Side-chain replacements in a nanobody against a DUF7793 protein

The target was a DUF7793 domain-containing protein from Cytophaga sp.

Target sequence: MSEHTIYEIEQLKHWIQDGIVHGVYKRDGIITLDVAKQIISLRLGMQNGEIHPAIAYLSESHIITPAARKYFAKEAYIGLTKMAVIVNSKMKSNFLNIYILIDKPVKPTRVFTNKEEAIKWLKS

Starting nanobody, numbered sequentially along the chain: QVQLVESGGGLVQPGRSLRLSCAASGYTDLMIYAAWYRQAPGKQRELVASILYNGNTNYADSVKGRFTISRDNGKNTVYLQMNSLKPEDTAVYYCNVNGYDYWGQGTQVTVSS

Modelled complex:
């Protein structure tokens, strides 16, 4: 019911606000393939059959295994129209070069350091 | 290509039970979420039950304690056990897997004396 119902596991929390799925990745989390499946499953359960754009807030201190990264590049988009990824300036340089070249997302994906710009893009 | 086939519906008297099945094909490693929806004439499709990758389930208030969702990952099949059926459970039942916008024909459940 509520836009602010929080769905949470050790590695992240999700909520829906103003028609956008938010996902905050917690510091020092380790995201294996099994955890990636749990994350996407939890989000799908929260969305209750609806499709949304998403915004993901990444932490510089969490670890994503190669298998989880490949899985996210494809399956993280199930139930999503597009994704904005929020990173800091240092992460943007490293993350953009690696993520886009290696794992190629299957739906529109852009990296931002500014949440308001990301939300504006998600709404366009 | 994803294909969903619902079965197990029928005409039953109130208080009886039915077990619905949904066979999903075209999935290789993707059944991380499954759900049953229902749609009565003139109404919107509504969630009845869901089951997550970790096995956690969720139910509509109107069916809690009467319906049980389950799955068999080896057969790519999801089930809905419906006990203590009521006339208001009358609807076409649809399954959904992984939140895709793919829907089968559904299976009709009619509860009437």
């Amino acid at each position: 019911m509520s836009e602010h119902t929080i769905y949470e596991i050790e590695q992240l929390k999700h909520w829906i606000q103003d028609g956008i799925v938010h996902g905050v990745y917690k510091r020092d989390g380790i995201i294996t393939l099994d955890v990636a499946k749990q994350i996407i499953s939890l989000r799908l359960g929260m969305q209750n059959g609806e499709i949304h754009p998403a915004i993901a807030y990444l932490s510089e201190s969490h670890i994503i295994t190669p298998a989880a990264r490949k899985y996210f590049a494809k399956e993280a988009y199930i139930g999503l129209t597009k994704m904005a990824v929020i990173v800091n300036s240092k992460m943007k340089s490293n993350f953009l070069n690696i993520y886009i070249l290696i794992d190629k997302p299957v739906k529109p994906t852009r990296v931002f350091t500014n949440k308001e710009e990301a939300i504006k893009w998600l709404k366009s | 290509q994803v294909q969903l086939v619902e079965s197990g519906g029928g005409l039953v008297q109130p208080g009886r039970s039915l077990r619905l099945s949904c066979a999903a094909s075209g999935y290789t490693d993707l059944m991380i979420y499954a759900a049953w929806y229902r749609q009565a004439p003139g109404k919107q499709r509504e969630l009845v039950a869901s089951i997550l990758y970790n096995g956690n389930t969720n139910y509509a208030d109107s069916v809690k304690g009467r319906f049980t969702i389950s799955r068999d990952n080896g057969k790519n099949t999801v089930y809905l056990q419906m006990n203590s059926l009521k006339p208001e459970d009358t609807a076409v039942y649809y399954c959904n897997v992984n939140g895709y916008d793919y829907w089968g024909q559904g299976t009709q459940v009619t509860v009437s004396s």

All structures and effects described here came from computation, and none was measured by experiment.

The first variant, p.Ile32Gln, was predicted to leave the binder far less able to bind the target. In the starting design, our initial baseline, Ile32 of CDR1 lay against the target's helical residues Lys37 and Ile40, and its backbone hydrogen-bonded to Ser41. With glutamine, the binder could not be placed reliably. A polar amide presumably made a poor partner for this largely hydrocarbon patch.

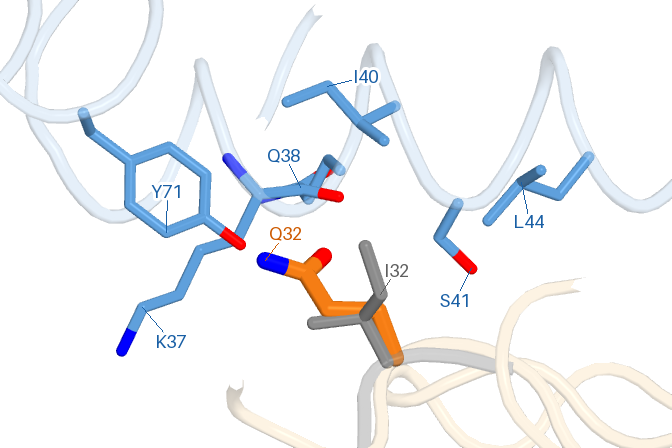
The p.Ile32Gln variant overlaid on the earlier pose near target Lys37, Ile40 and Ser41, with the old side chain gray, the new one orange and target residues blue. Dashes in these pictures mark polar contacts in a single prediction; the text follows the consensus of the predictions, so the two can differ.

Next came p.Ile32Gly, p.Tyr53Phe and p.Tyr100Leu, which, put simply, made the modelled binder stick much less tightly. Tyr53 in CDR2 had hydrogen-bonded to the target's Asp34 and rested on Lys37 and Gln38, while Tyr100 in CDR3 had touched Ile78. No dependable complex emerged. Losing the whole side chain at position 32 was a plausible cause, though it was not tested alone.

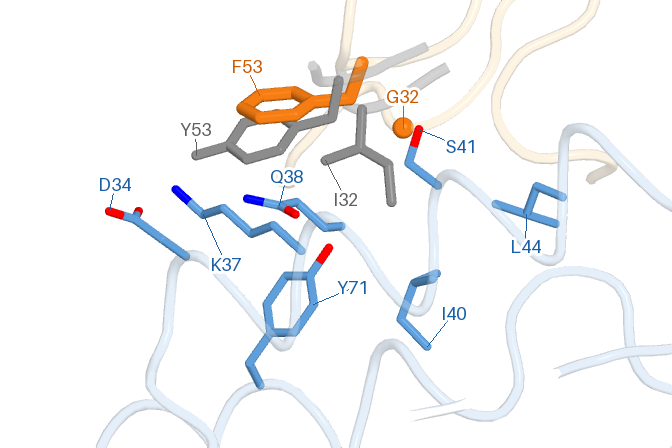
Replacements p.Tyr53Phe and p.Ile32Gly beside target Asp34, Lys37, Ile40 and Ser41.

For p.Ile32Val, predicted affinity was similar to the baseline's. Valine kept the contact with target Lys37 and the backbone bond to Ser41 but no longer reached Ile40, while the binder's Tyr100 gained a hydrogen bond to Glu75. A smaller aliphatic residue thus seemed tolerable here, and the baseline stayed unchanged.

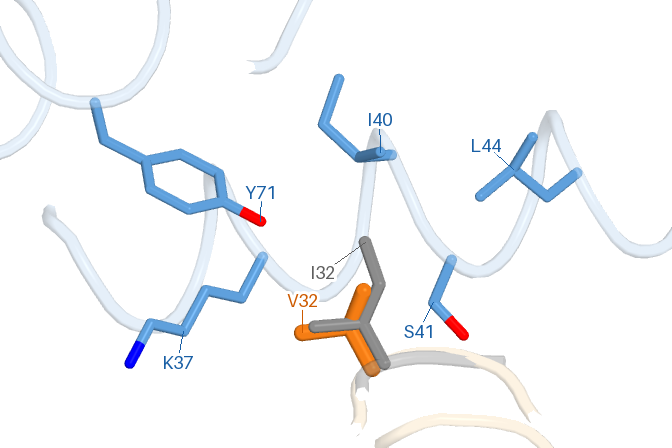
Replacement p.Ile32Val beside target Lys37, Ile40 and Ser41.

Binding was then evaluated for p.Ile32Thr, p.Tyr53Gly and p.Tyr100Lys, which hurt it badly in the prediction. The binder's position became uncertain. Threonine resembles valine in shape but carries a hydroxyl, glycine left nothing to cover target Lys37 and Gln38, and lysine put a charge where a ring had met Ile78. Any of these might have contributed.

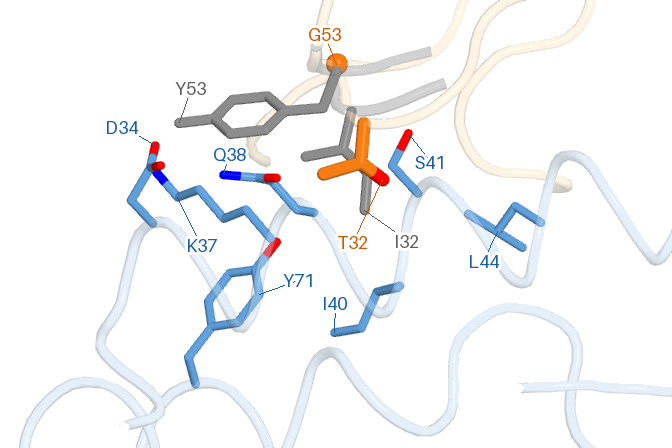
Replacements p.Ile32Thr and p.Tyr53Gly overlaid on the earlier pose near target Asp34, Lys37 and Ile40.

The combination of p.Asp29Gly, p.Tyr53His and p.Gly99Leu appeared to impair modelled binding severely. The binder's Asp29 in CDR1 had formed a salt bridge with target Lys37, and Gly99 in CDR3 had only grazed Leu44. Glycine could not supply that charge pair, but with no trustworthy structure for the variant, its effect could not be separated from the others.

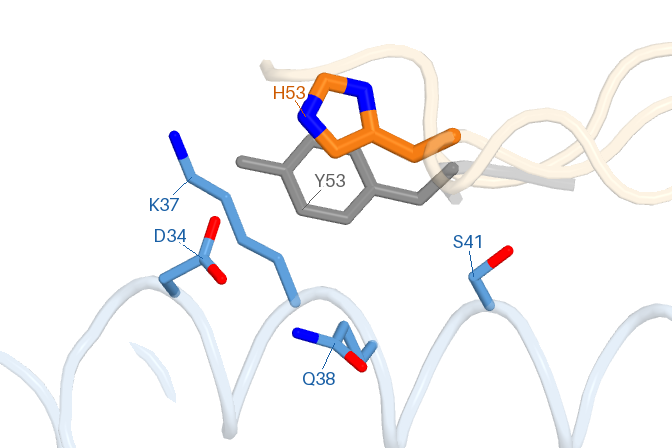
Replacement p.Tyr53His overlaid on the earlier pose near target Asp34, Lys37 and Gln38.

The variant carrying p.Asp29Glu, p.Tyr53Val and p.Tyr100Phe was expected to be far less able to bind. Glutamate preserved the charge that had paired with target Lys37, and phenylalanine preserved the ring that had met Ile78, yet the binding arrangement was unresolved. Valine may have been too short to stand in for the binder's Tyr53, although even conservative replacements can disturb a loop.

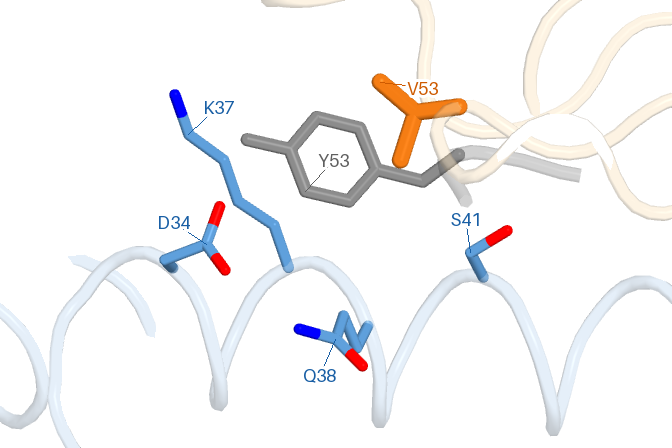
Replacement p.Tyr53Val overlaid on the earlier pose near target Asp34, Lys37 and Gln38.

Together, p.Ile32Phe, p.Tyr33Trp and p.Leu52Arg made the binder stick much less tightly in the model. The binder's Tyr33 in CDR1 had covered target Leu44 and Gly45, and Leu52 in CDR2 had met Leu42. Every new side chain was larger, and arginine brought charge to a hydrophobic contact. Crowding along the helix might explain why no credible placement was found.

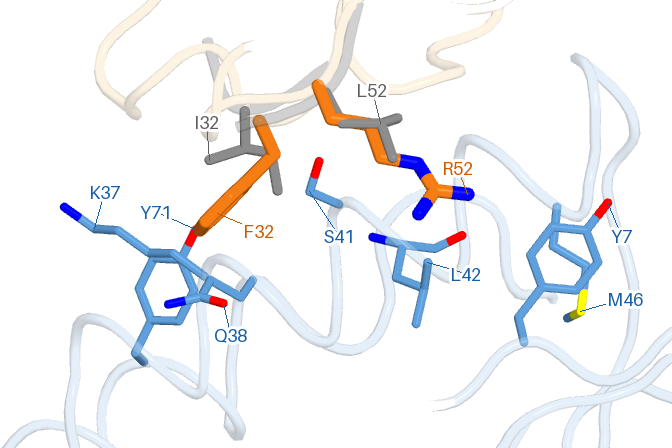
Replacements p.Ile32Phe and p.Leu52Arg overlaid on the earlier pose near target Lys37, Ser41 and Leu42.

With p.Leu30Asp, p.Leu52Ile and p.Tyr53Leu, predicted affinity was higher than the baseline's. The binder's Leu30 in CDR1 had made no lasting contact, whereas aspartate formed a salt bridge with target Lys37. Ile52 touched Ser41 as well as Leu42. Leu53 gave up Asp34 but still lay on Lys37 and Gln38 and kept a backbone bond to Ser41, so the tyrosine hydroxyl was dispensable in this setting. The binder's Ser50 and Asn58 also engaged target Asn48. The new charge pair was an appealing explanation, but the credit belonged to the set, which became the baseline.

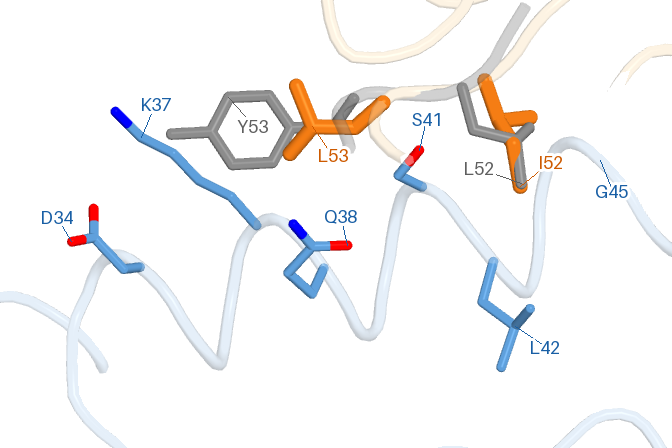
Replacements p.Tyr53Leu and p.Leu52Ile beside target Asp34, Lys37, Ser41 and Leu42.

On that background we evaluated p.Ile32Leu, which helped computed binding. Isoleucine had by now been touching target Lys37, Ile40, Ser41 and Leu44, and leucine kept all but Lys37, along with the backbone bond. Elsewhere, the binder's Asp30 gained a hydrogen bond to Tyr71 and its Tyr33 gained one to Asn48, while Asn58 drew back from Asn48. Moving the side-chain branch outward perhaps let CDR1 settle more comfortably on the helix. This replacement was carried forward.

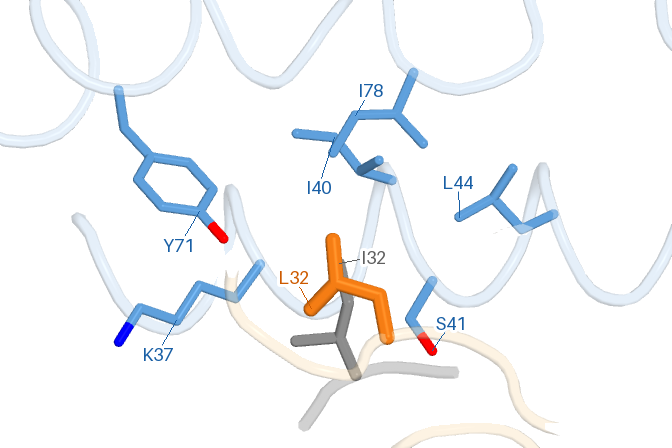
Replacement p.Ile32Leu beside target Lys37, Ile40, Ser41 and Leu44.

The single replacement p.Tyr33Lys appeared, in the model, to impair binding greatly. Tyrosine had stretched across target Leu44, Gly45, Asn48 and Gly49, where the helix gives way to a loop, hydrogen-bonding to Asn48 and the Gly49 backbone. Lysine touched only Gly49. The binder's Leu47 and Ser50 also lost Asn48, and its Asn98 lost Ile78. A flexible, charged chain seemed a poor substitute for a flat ring that supported the neighbouring contacts.

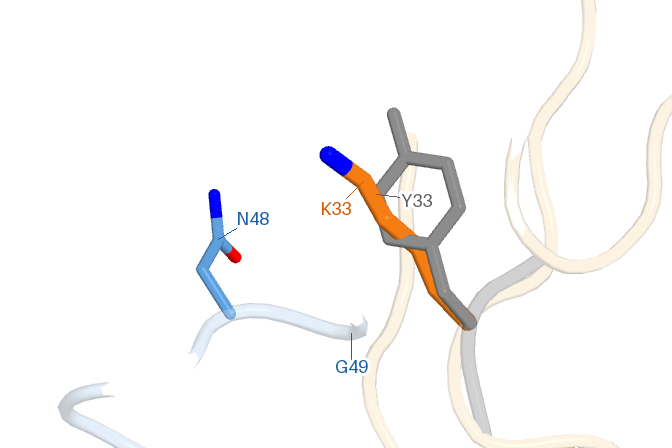
Replacement p.Tyr33Lys near target Asn48 and Gly49, with the old binder overlaid on the new pose.

The variant with p.Leu32Phe, p.Asn54Arg and p.Gly99Ile was predicted to leave the binder less able to bind. Its Phe32 additionally reached target Lys37, Tyr71, Glu75 and Ile78. Arg54 in CDR2 leaned on Gln38, which the binder's Leu53 exchanged for Ser41, and Ile99 met Leu44, Gly49 and Ile51. The contacts did not explain the decline, a reminder that touching more of a target need not mean fitting it better.

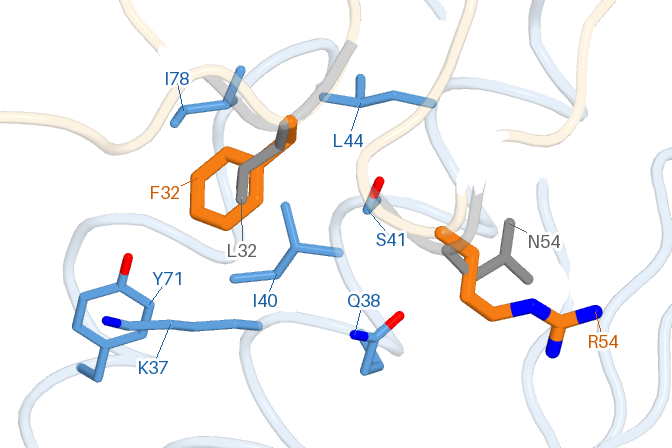
Replacements p.Leu32Phe and p.Asn54Arg beside target Gln38, Ile40, Tyr71 and Ile78.

Put simply, the next set, p.Tyr33Phe, p.Ser50Arg and p.Ile52Met, made the modelled binder stick less tightly. Phe33 covered the same target residues as tyrosine but lacked its hydrogen bonds to Asn48 and Gly49. Arg50 in CDR2 kept a bond to Asn48 and added one to the Gly45 backbone, while Met52 held Leu42 and traded Ser41 for Gly45. The missing hydroxyl may have mattered, though this variant did not isolate it.

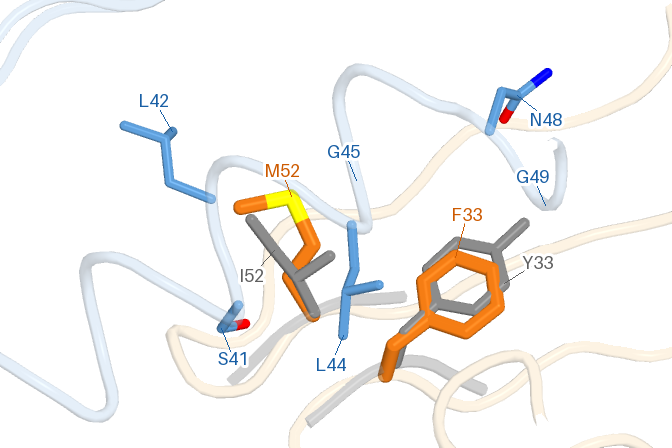
Replacements p.Tyr33Phe and p.Ile52Met beside target Leu42, Gly45, Asn48 and Gly49.

For p.Leu32Pro, computed affinity was lower than the baseline's. Proline retained target Ser41 and Leu44, including the backbone bond, but lost Ile40. The binder's Asp30 lost its bond to Tyr71, Leu47 left Asn48 and Ile52 left Ser41, despite new contacts from Leu53 and Tyr100. Since valine had earlier done without Ile40, the rigid ring may have cost more by shifting the loop than by falling short.

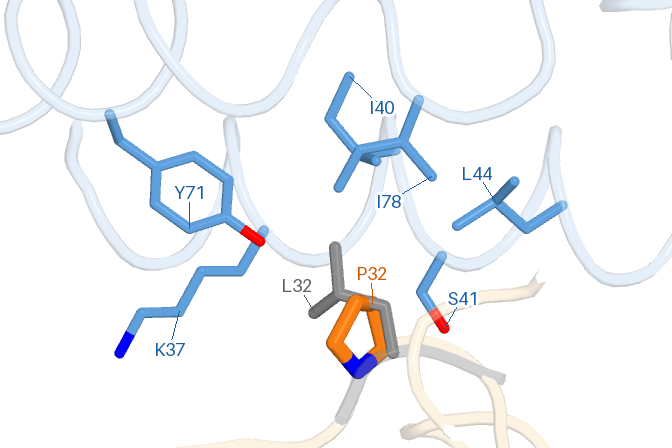
Replacement p.Leu32Pro beside target Ile40, Ser41, Leu44 and Tyr71.

Binding was evaluated for p.Tyr33Ser, p.Asn58Phe and p.Gly99Asp, which were predicted to hurt it severely. The binder's Asn58 in CDR2 and Gly99 had only brushed target Asn48 and Ile51, respectively, and the new complex was too uncertain to read. Serine offered a hydroxyl without tyrosine's ring or reach, and aspartate introduced charge near a hydrophobic residue. Both were plausible liabilities.

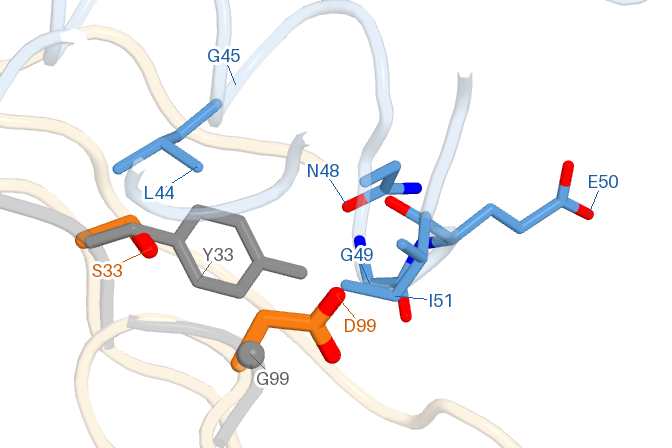
Replacements p.Tyr33Ser and p.Gly99Asp overlaid on the earlier pose near target Leu44, Asn48, Gly49 and Ile51.

The replacements p.Leu32His, p.Asn98Ser and p.Gly99Pro appeared to weaken modelled binding sharply. No reliable arrangement remained. Histidine put a polar ring where leucine had met target Ile40 and Leu44, serine shortened the CDR3 residue that had touched Ile78, and proline restricted a previously flexible backbone. The result fitted an aliphatic preference at position 32 without proving it.

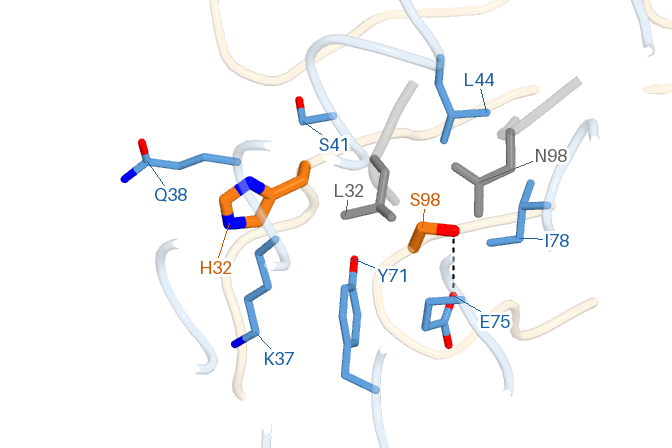
Replacements p.Leu32His and p.Asn98Ser beside target Ser41, Leu44, Tyr71 and Ile78.

The variant with p.Tyr33Ala, p.Ile52Tyr and p.Tyr100Thr was expected to be far less able to bind. Ala33 retained only target Leu44 and made no hydrogen bonds. Tyr52 moved from Ser41 and Leu42 onto Leu44 and Gly45, Thr100 let go of Ile78, and the binder's Ser50 lost its bond to Asn48. A ring at position 52 apparently could not make up for these losses.

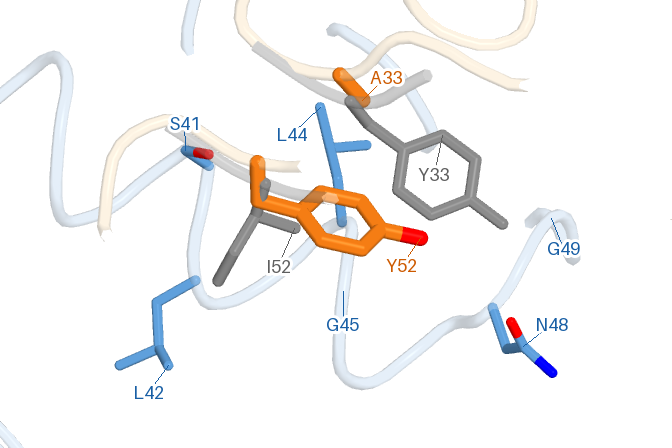
Replacements p.Tyr33Ala and p.Ile52Tyr beside target Leu42, Leu44, Gly45 and Asn48.

In plain terms, p.Asp29Asn, p.Gly99Tyr and p.Tyr100Leu made the binder stick more tightly in the prediction. The binder's Asp29 had come to lie near target Glu75, and asparagine removed that pairing of like charges. Where glycine had scarcely reached Ile51, Tyr99 lay against Leu44, Gly49, Ile51, Ile78 and Gly79 and hydrogen-bonded to the backbones of Leu44, Asn48 and Gly49. Leu100 made no persistent contact, but the binder's Leu32 gained Tyr71. The new tyrosine and the relief of repulsion probably contributed, although neither was tested alone. This variant became the baseline.

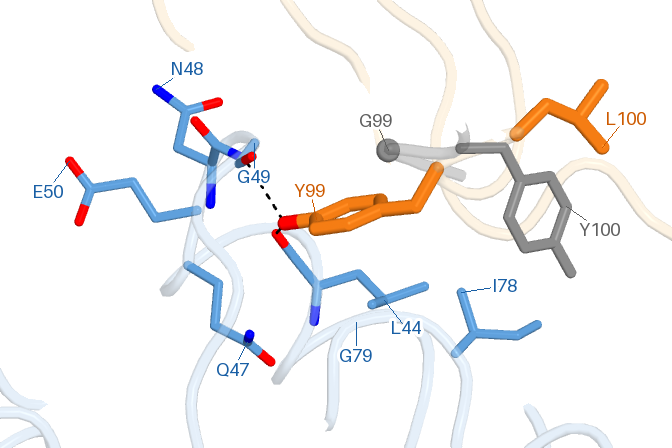
Replacements p.Gly99Tyr and p.Tyr100Leu beside target Leu44, Asn48, Gly49, Ile78 and Gly79.

With p.Tyr33His, p.Ile52Met and p.Leu53Asp, predicted affinity was far below the baseline's. The model could not settle on a complex. Histidine likely lacked tyrosine's reach to target Asn48 and Gly49, methionine altered the contact with Leu42, and aspartate removed the hydrophobic side chain lying on Lys37 and Ser41. Any attraction to that lysine was evidently not enough to rescue the set.

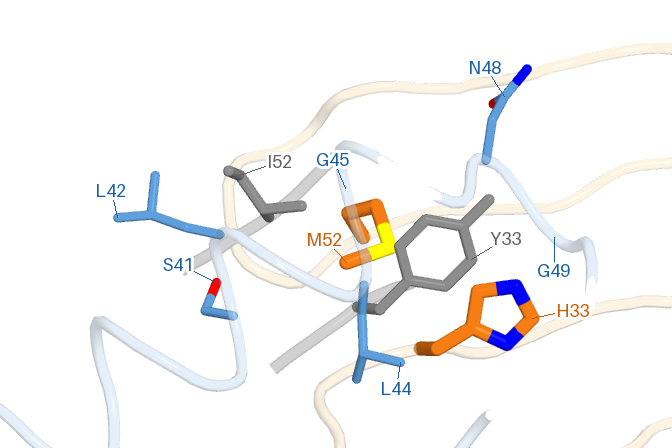
Replacements p.Tyr33His and p.Ile52Met beside target Leu42, Leu44, Asn48 and Gly49.

The best design overall therefore carried p.Asp29Asn, p.Leu30Asp, p.Ile32Leu, p.Leu52Ile, p.Tyr53Leu, p.Gly99Tyr and p.Tyr100Leu. It was predicted to bind far better than the starting nanobody, and its interface was modelled with confidence.

Final sequence: QVQLVESGGGLVQPGRSLRLSCAASGYTNDMLYAAWYRQAPGKQRELVASIILNGNTNYADSVKGRFTISRDNGKNTVYLQMNSLKPEDTAVYYCNVNYLDYWGQGTQVTVSS

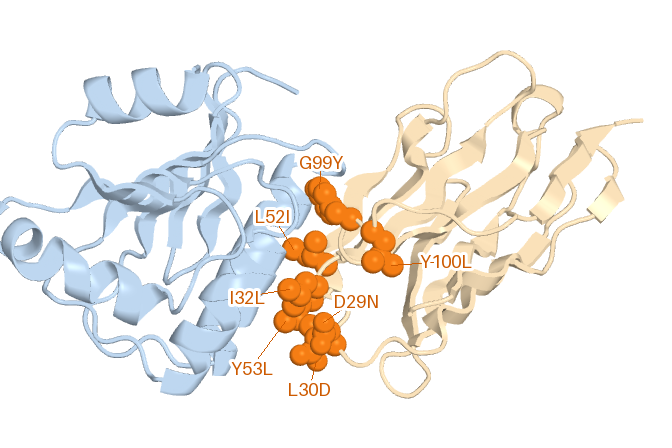
The final complex, with the target pale blue, the binder pale orange and side chains that differ from the start as orange spheres.

So what did this target want? Along its helix, the predictions favored aliphatic side chains on the binder: leucine at 32 against Lys37, Ile40, Ser41 and Tyr71, isoleucine at 52 against Leu42, and leucine at 53 against Lys37 and Ser41. Positions 32 and 53 also held Ser41 through their backbones. At the edge, the favored design had aspartate at 30 to pair with target Lys37 and a neutral residue at 29 near Glu75.

Where the helix ended, the predictions favored tyrosines at binder positions 33 and 99, with rings to cover Leu44 and its neighbours and hydroxyls able to bond around Asn48 and Gly49. The binder's Leu47 and Ser50 supported them at Asn48, with Asn98 on Ile78 and Asn58 bonding to Tyr7. The clearest things to avoid were glutamine or proline at 32 and lysine at 33, each tested alone. Every other departure from Tyr33 also fared worse in the predictions, as did larger residues at 52, but only in combinations, so those cautions were less certain.